# Designing a nanobody against chorismate mutase

Target, bacterial chorismate mutase: MTEENPLLALRDKISALDEKLLALLAERRGLAVEVGKAKLASHRPVRDIDRERDLLERLMTIGKRHNLDAHYITRLFQLIIEDSVLTSKPCCSSI

Starting nanobody (both chains are numbered sequentially): QVQLQESGGGLVQPGGSLRLSCAASGSTSNVVLYGWYRQDPGKGRELVALIWLTGYTGYAGSVKGRFTISRDNAKNTVYLEMSSLKPEDTAVYYCNAREIDDSGRKSSFWGQGTQVTVSS

The two are predicted to dock like this:
């Protein structure tokens, strides 16, 4: 019995998606670093609460269209934003 | 639909403290965030602090380290703890709730406002 196992095939698909997710997160982190540099160069505020509100509201709206609840999306992007702050040096917010 | 009632405003000396309350009533199941805004005469409303349904918070740079937003889920009440108050904090303070329904439609609800006056 060495034929295709449906569970193993689904696990392979999930693993491929996880690899794509990591690549996208890495790309996003690189852009967050560039946003931080631009804010410093232009003397803009380190944190923009209005932009953060608009970003998370937009992400929740998008998530609802994909059957992802607002609580899940907010928790996910809180982690992503926290990472962006840590990697963009002490003086920058990378929202 | 959510309804909001602010309280706790008043007159305070510079360096003083106040606690604002925003009691939420009605249906709150679609509320994704609460915020405190403030408005000077002749100006638009300025966002001061946010609290998301997850408890994640955000603050305007002018109040960070002095103001704290919090929520008591059991009381359905949002607070703004204000300390080290300055004359420039004088404003009408408004509570805001933002909803996103199951279809992704956004709605925004406001309280009546509460006056904070910091006398120099």

All structures and binding outcomes here are predictions from a modeled interface, not measurements.

## Design 1

What happens when the nanobody receives N30D in CDR1 and D102S in CDR3?

Result: Predicted binding is essentially unchanged, and the starting design remains the parent, the best design so far. Position 30 has no stable contact as either residue, and position 102 only grazes target K64 before and after. Both seem too peripheral to matter much.

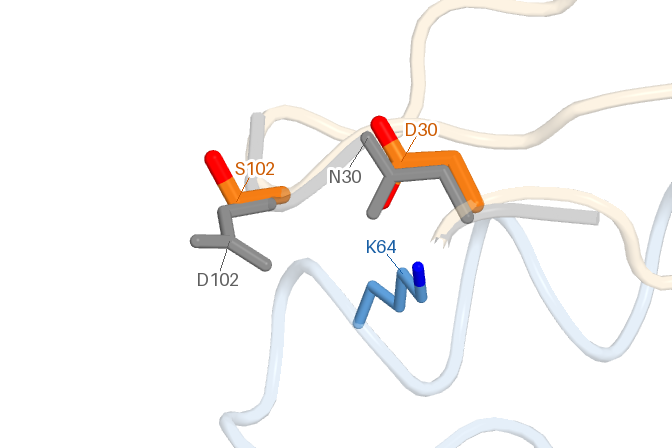
N30D and D102S with target K64; in close-ups, old side chains are gray, new ones orange and target residues blue. Each close-up shows one of several predicted models, with close polar atoms joined by dashes; some don't hold up in repeat predictions, and the text doesn't count them.

## Design 2

How does CDR2 respond to L53Y together with T54I?

Result: The pair is predicted to impair binding severely and is dropped. In the parent, both residues lie against target H71, while T54 also contacts target T74 and hydrogen-bonds to Q78. The variant cannot be placed reliably. Tyrosine adds bulk and isoleucine removes a hydroxyl, so either could be responsible.

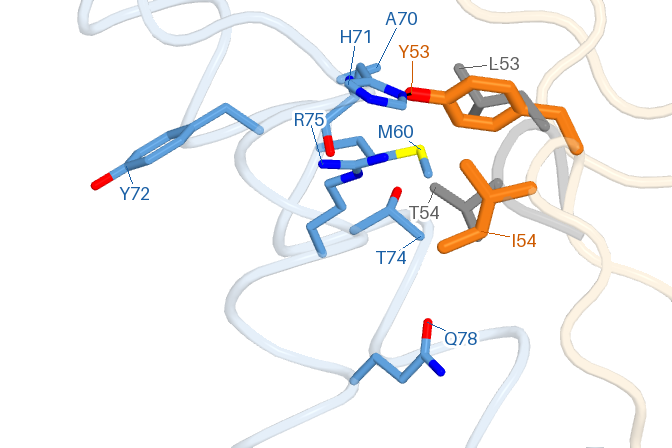
L53Y and T54I with target H71, T74, Q78 and their neighbors.

## Design 3

What follows from Y56D in CDR2 and K106L in CDR3?

Result: The calculation favors this design, which becomes the parent. Y56 hydrogen-bonded to target R47 and E52 and rested against Q78; D56 gives up those bonds but forms one with Q78. K106 only brushed target T61, whereas L106 lies against E57, whose side-chain carbons can accommodate a nonpolar neighbor. Binder L53 also gains contact with target A70 and T74. Neither mutation can be credited alone.

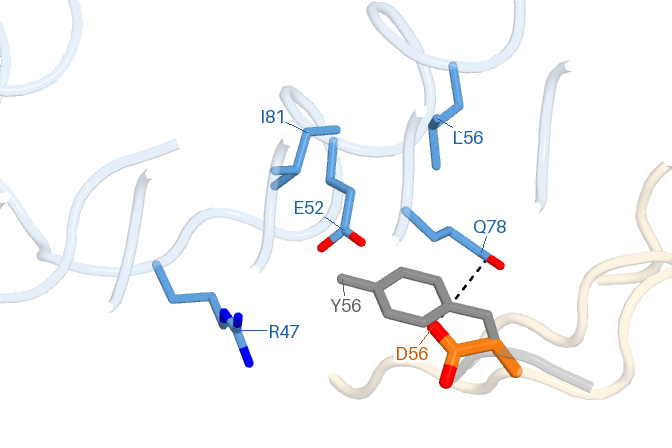
Y56D with target R47, E52, L56, Q78 and I81.

## Design 4

What do L53V in CDR2 and D102S in CDR3 do to the new parent?

Result: They are computed to be strongly unfavorable and are discarded. In the parent, L53 meets target A70, H71 and T74, and D102 forms a salt bridge with target K64. No trustworthy binding pose emerges for the variant. Since D102S was tolerated in design 1, the shorter reach of valine is the likelier cause, although D102 had no salt bridge to lose then.

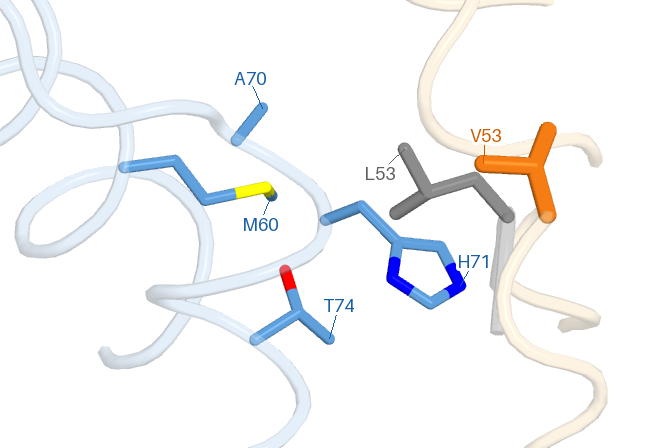
L53V, laid onto the parent's pose, with target M60, A70, H71 and T74.

## Design 5

How does the nanobody fare with D56W in CDR2 and S107T in CDR3?

Result: The pair is predicted to improve binding, and both mutations are carried forward. Aspartate contacted target Q78, while tryptophan spreads across target E52, L56, Q78 and I81. Its broad ring plausibly shields the hydrophobic leucine and isoleucine from water. Position 107 stays clear of the target, which points to W56 without proving it. Elsewhere, the backbone of binder G104 gains a hydrogen bond to target T61, and D102 loses its salt bridge.

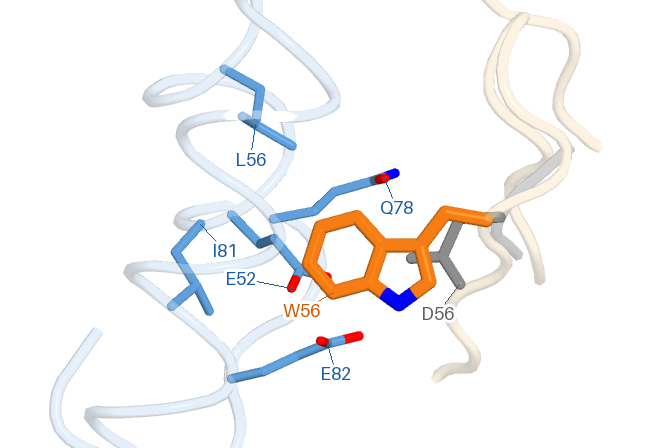
D56W with target E52, L56, Q78, I81 and E82.

## Design 6

What is the effect of D101N and L106E, both in CDR3?

Result: The calculation strongly disfavors them, so the parent stays. Position 101 only skims target K64 in either form. Position 106 trades leucine's contact with target E57 for a negative charge close to that same glutamate. Repulsion probably outweighs both the new hydrogen bond from E106 to target T61 and the restored salt bridge between D102 and target K64.

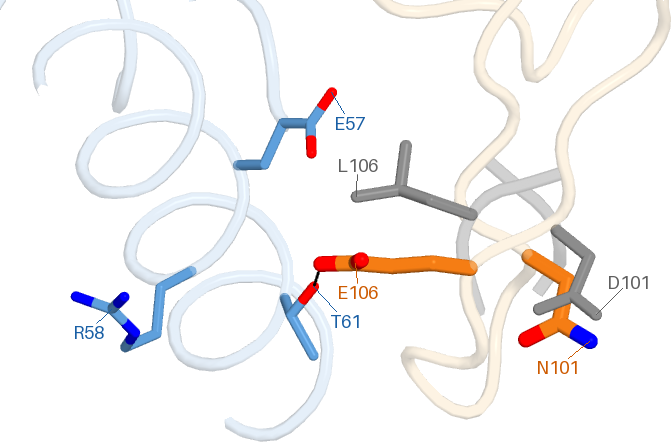
L106E and D101N with target E57, R58 and T61.

## Design 7

What does W52E in CDR2 do on its own?

Result: It is predicted to impair binding drastically and is not kept. W52 sits centrally, against target R53, L56, E57, M60 and T74. With glutamate there, the model finds no dependable placement. The mutation removes a large aromatic surface and would put a charge near hydrophobic residues and the acidic E57, which likely explains the loss.

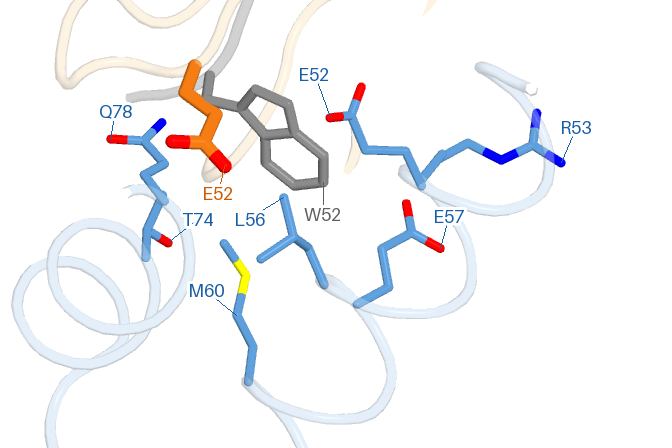
W52E, laid onto the parent's pose, with target R53, L56, E57, M60, T74 and their neighbors.

## Design 8

What comes of V32T in CDR1 combined with G58L in CDR2?

Result: The combination is computed to be about neutral, and the parent is retained. Threonine has nearly the shape of valine and keeps its contact with target M60. Glycine was only just within reach of target R47 and I49, while leucine extends to target E52. The added contact brings no clear net gain.

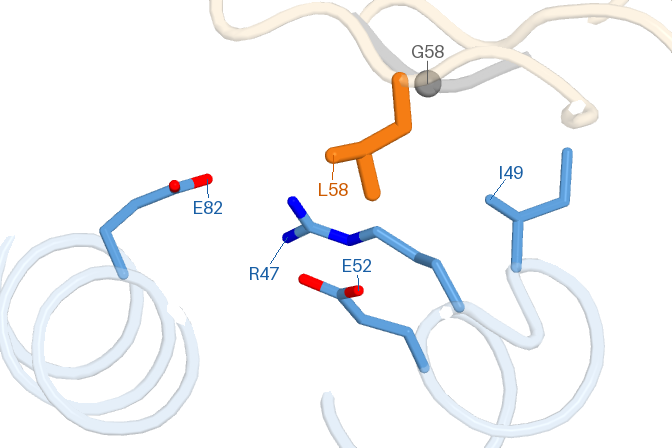
G58L with target R47, I49 and E52.

## Design 9

What if the same CDR1 position takes V32F alone?

Result: Phenylalanine is computed to be unfavorable, so V32 stays. The ring keeps the contact with target M60 and adds E57. However, binder W52 loses target E57, and binder L53 loses target T74. As the valine-sized threonine was tolerated, the larger ring probably disturbs the fit of CDR2.

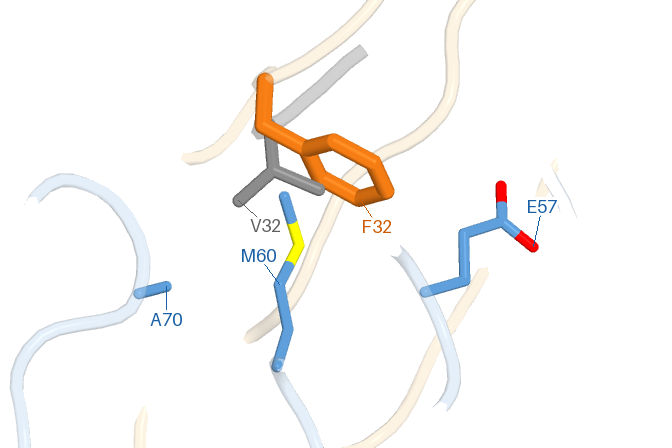
V32F with target E57, M60 and A70.

## Design 10

How do T54E in CDR2 and I100V in CDR3 affect the interface?

Result: They are heavily disfavored by the calculation and are set aside. In the parent, T54 nestles against target H71, T74 and R75 and hydrogen-bonds to Q78, while I100 touches target M60. The variant's pose is too uncertain to interpret. Glutamate may fit poorly despite the nearby positive R75, or valine may fall short of M60.

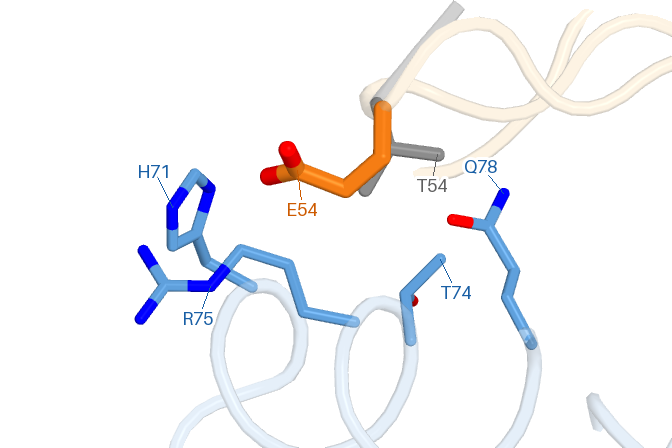
T54E with target H71, T74, R75 and Q78.

## Design 11

What happens with L33F in CDR1 and D102V in CDR3?

Result: Predicted binding stays about level, and neither mutation is adopted. Phenylalanine keeps leucine's contact with target R53 and adds E57, while position 102 remains at the fringe of target K64. As with V32F, binder W52 loses target E57 and binder L53 loses T74. Here, new contacts may compensate, including a backbone hydrogen bond from binder T57 to target R47.

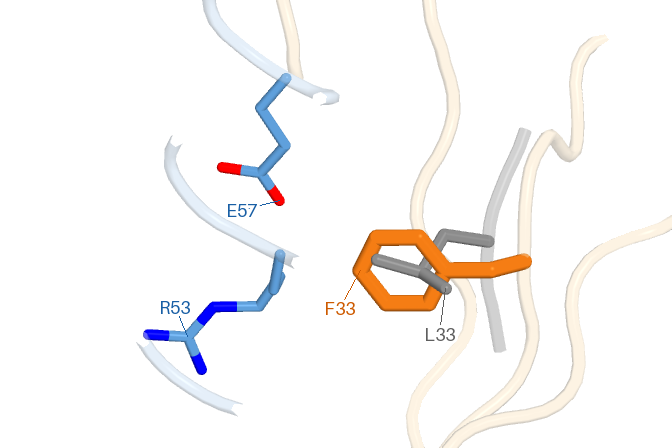
L33F with target R53 and E57.

## Design 12

Where do T54Q in CDR2 and L106V in CDR3 lead?

Result: The pair is predicted to impair binding sharply, leaving the parent in place. Glutamine still meets target H71, T74 and R75 but lacks threonine's hydrogen bond to Q78, and neighboring L53 loses target T74. Valine keeps leucine's contact with target E57. The other poor results at position 54 suggest that a small residue fits best, though these modest contact changes do not fully explain so large a drop.

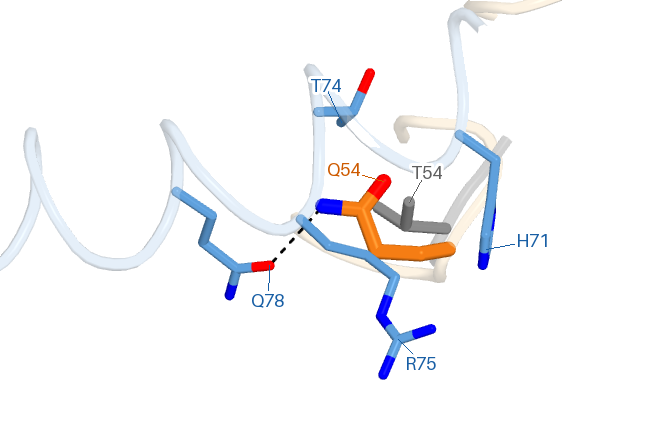
T54Q with target H71, T74, R75 and Q78.

## Design 13

What is the outcome of W56Y, which restores the starting CDR2 residue, together with D102E in CDR3?

Result: The calculation finds little difference, and the parent is kept. Tyrosine loses tryptophan's contacts with target E52, L56 and I81, but stays against Q78 and hydrogen-bonds to R47. Position 102 still makes only glancing contact with target K64. The two aromatic residues seem to serve comparably through different interactions.

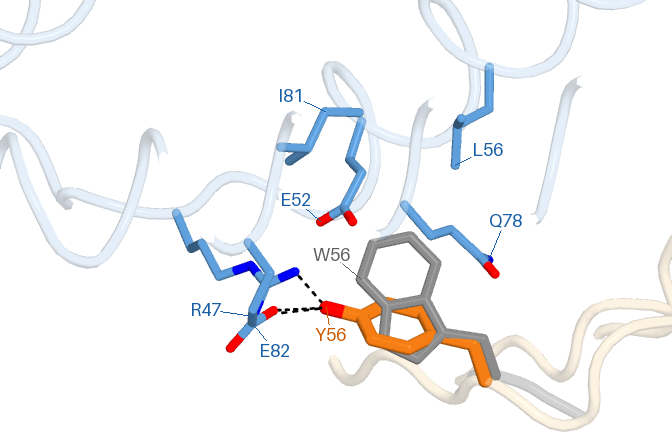
W56Y with target R47, E52, L56, Q78 and I81.

## Design 14

What does the single CDR3 mutation I100M do?

Result: Methionine is favored by the calculation and joins the parent. Isoleucine contacted target M60; methionine holds that contact and also reaches target K64. Its longer, flexible, unbranched side chain can plausibly lie along the lysine's carbon chain. With no other mutation present, the predicted gain belongs to I100M.

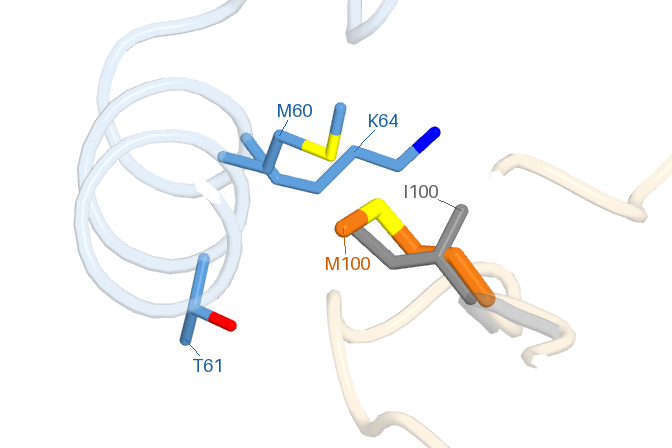
I100M with target M60, T61 and K64.

## Design 15

How does this parent respond to W56S in CDR2 and G104Q in CDR3?

Result: These mutations are computed to be unfavorable and are not retained. In this parent, W56 covers target L56, Q78, I81 and E82 and hydrogen-bonds to E82. Serine offers only a hydrogen bond to Q78. Q104 contacts target K64 and R65 but loses glycine's backbone hydrogen bond to T61. Either loss could contribute, particularly as the small D56 appeared in a favored design.

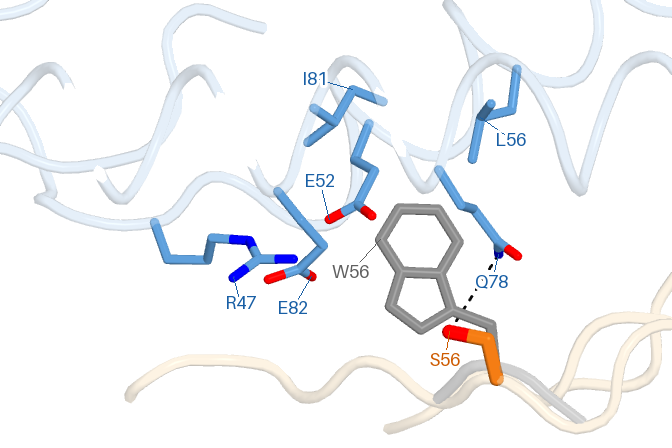
W56S with target L56, Q78, I81, E82 and their neighbors.

## Design 16

What happens when CDR2 takes L50R and L53D?

Result: Together they are predicted to impair binding greatly, and both leucines stay. In the parent, L50 rests against target R53, and binder L53 against target A70, H71 and T74. The variant has no reliable pose. Arginine would bring a positive charge toward another arginine, and aspartate would replace a nonpolar contact with a charge that is costly to bury. Either could be damaging.

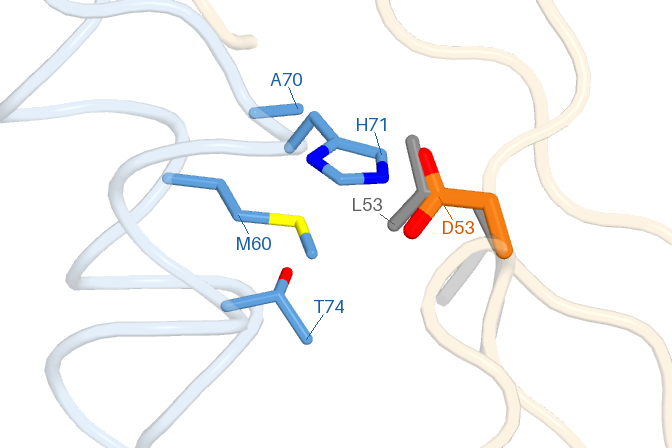
L53D, laid onto the parent's pose, with target M60, A70, H71 and T74.

## Design 17

What do G58T in CDR2 and L106P in CDR3 do together?

Result: The calculation disfavors the pair, and the parent stands. Threonine turns glycine's marginal approach to target I49 into a real contact. Proline loses leucine's contact with target E57, and binder W52 loses E57 too. Since position 58 tolerated leucine, proline is the likelier cause, perhaps because it also constrains the loop's backbone.

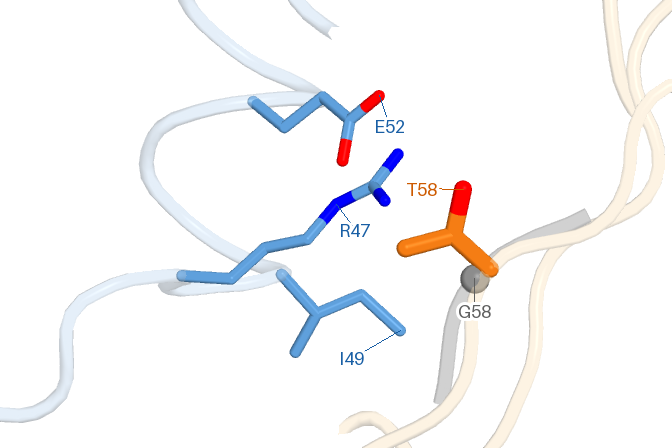
G58T with target R47, I49 and E52.

## What this target wants from a binder

The best is design 14, carrying Y56W, I100M, K106L and S107T relative to the start. It is predicted to bind far better than the starting nanobody, and its modeled interface is moderately confident.

Final sequence: QVQLQESGGGLVQPGGSLRLSCAASGSTSNVVLYGWYRQDPGKGRELVALIWLTGWTGYAGSVKGRFTISRDNAKNTVYLEMSSLKPEDTAVYYCNAREMDDSGRLTSFWGQGTQVTVSS

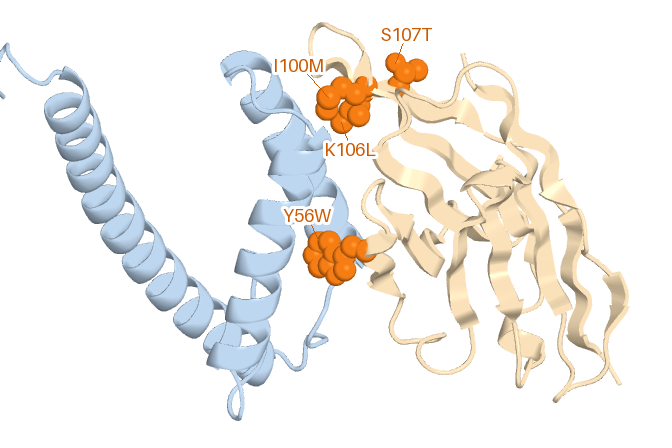
The final complex, with the target pale blue, the binder pale orange and the side chains that differ from the start as orange spheres.

The predictions favor a largely nonpolar CDR2 laid against the target's helices. Tryptophan at binder position 52 is central, covering target R53, L56, E57, M60 and T74. Leucine at 53 and threonine at 54 suit the patch around target H71 and T74. Every design replacing either fares far worse, though always with a second mutation present. Position 56 does well with an aromatic residue beside target Q78: tryptophan reaches L56 and I81, and tyrosine appears comparable.

Around target M60, the calculation favors a valine-sized residue at binder position 32 and a long, flexible methionine at 100. Leucine at 106 suits target E57, which also forms a salt bridge with binder R98, and the G104 backbone bonds to target T61. Binder L33, L47 and L50 surround target R53, and Y37 hydrogen-bonds to it; Y37, L47 and R98 are never varied here.

The predictions argue against glutamate at 52 and phenylalanine at 32. Less directly, they also argue against an acid or proline at 106 and charged residues at 50 or 53. Peripheral positions such as 30 and 102 appear tolerant but show no gain, and an extra contact may not help if it unsettles the central ones.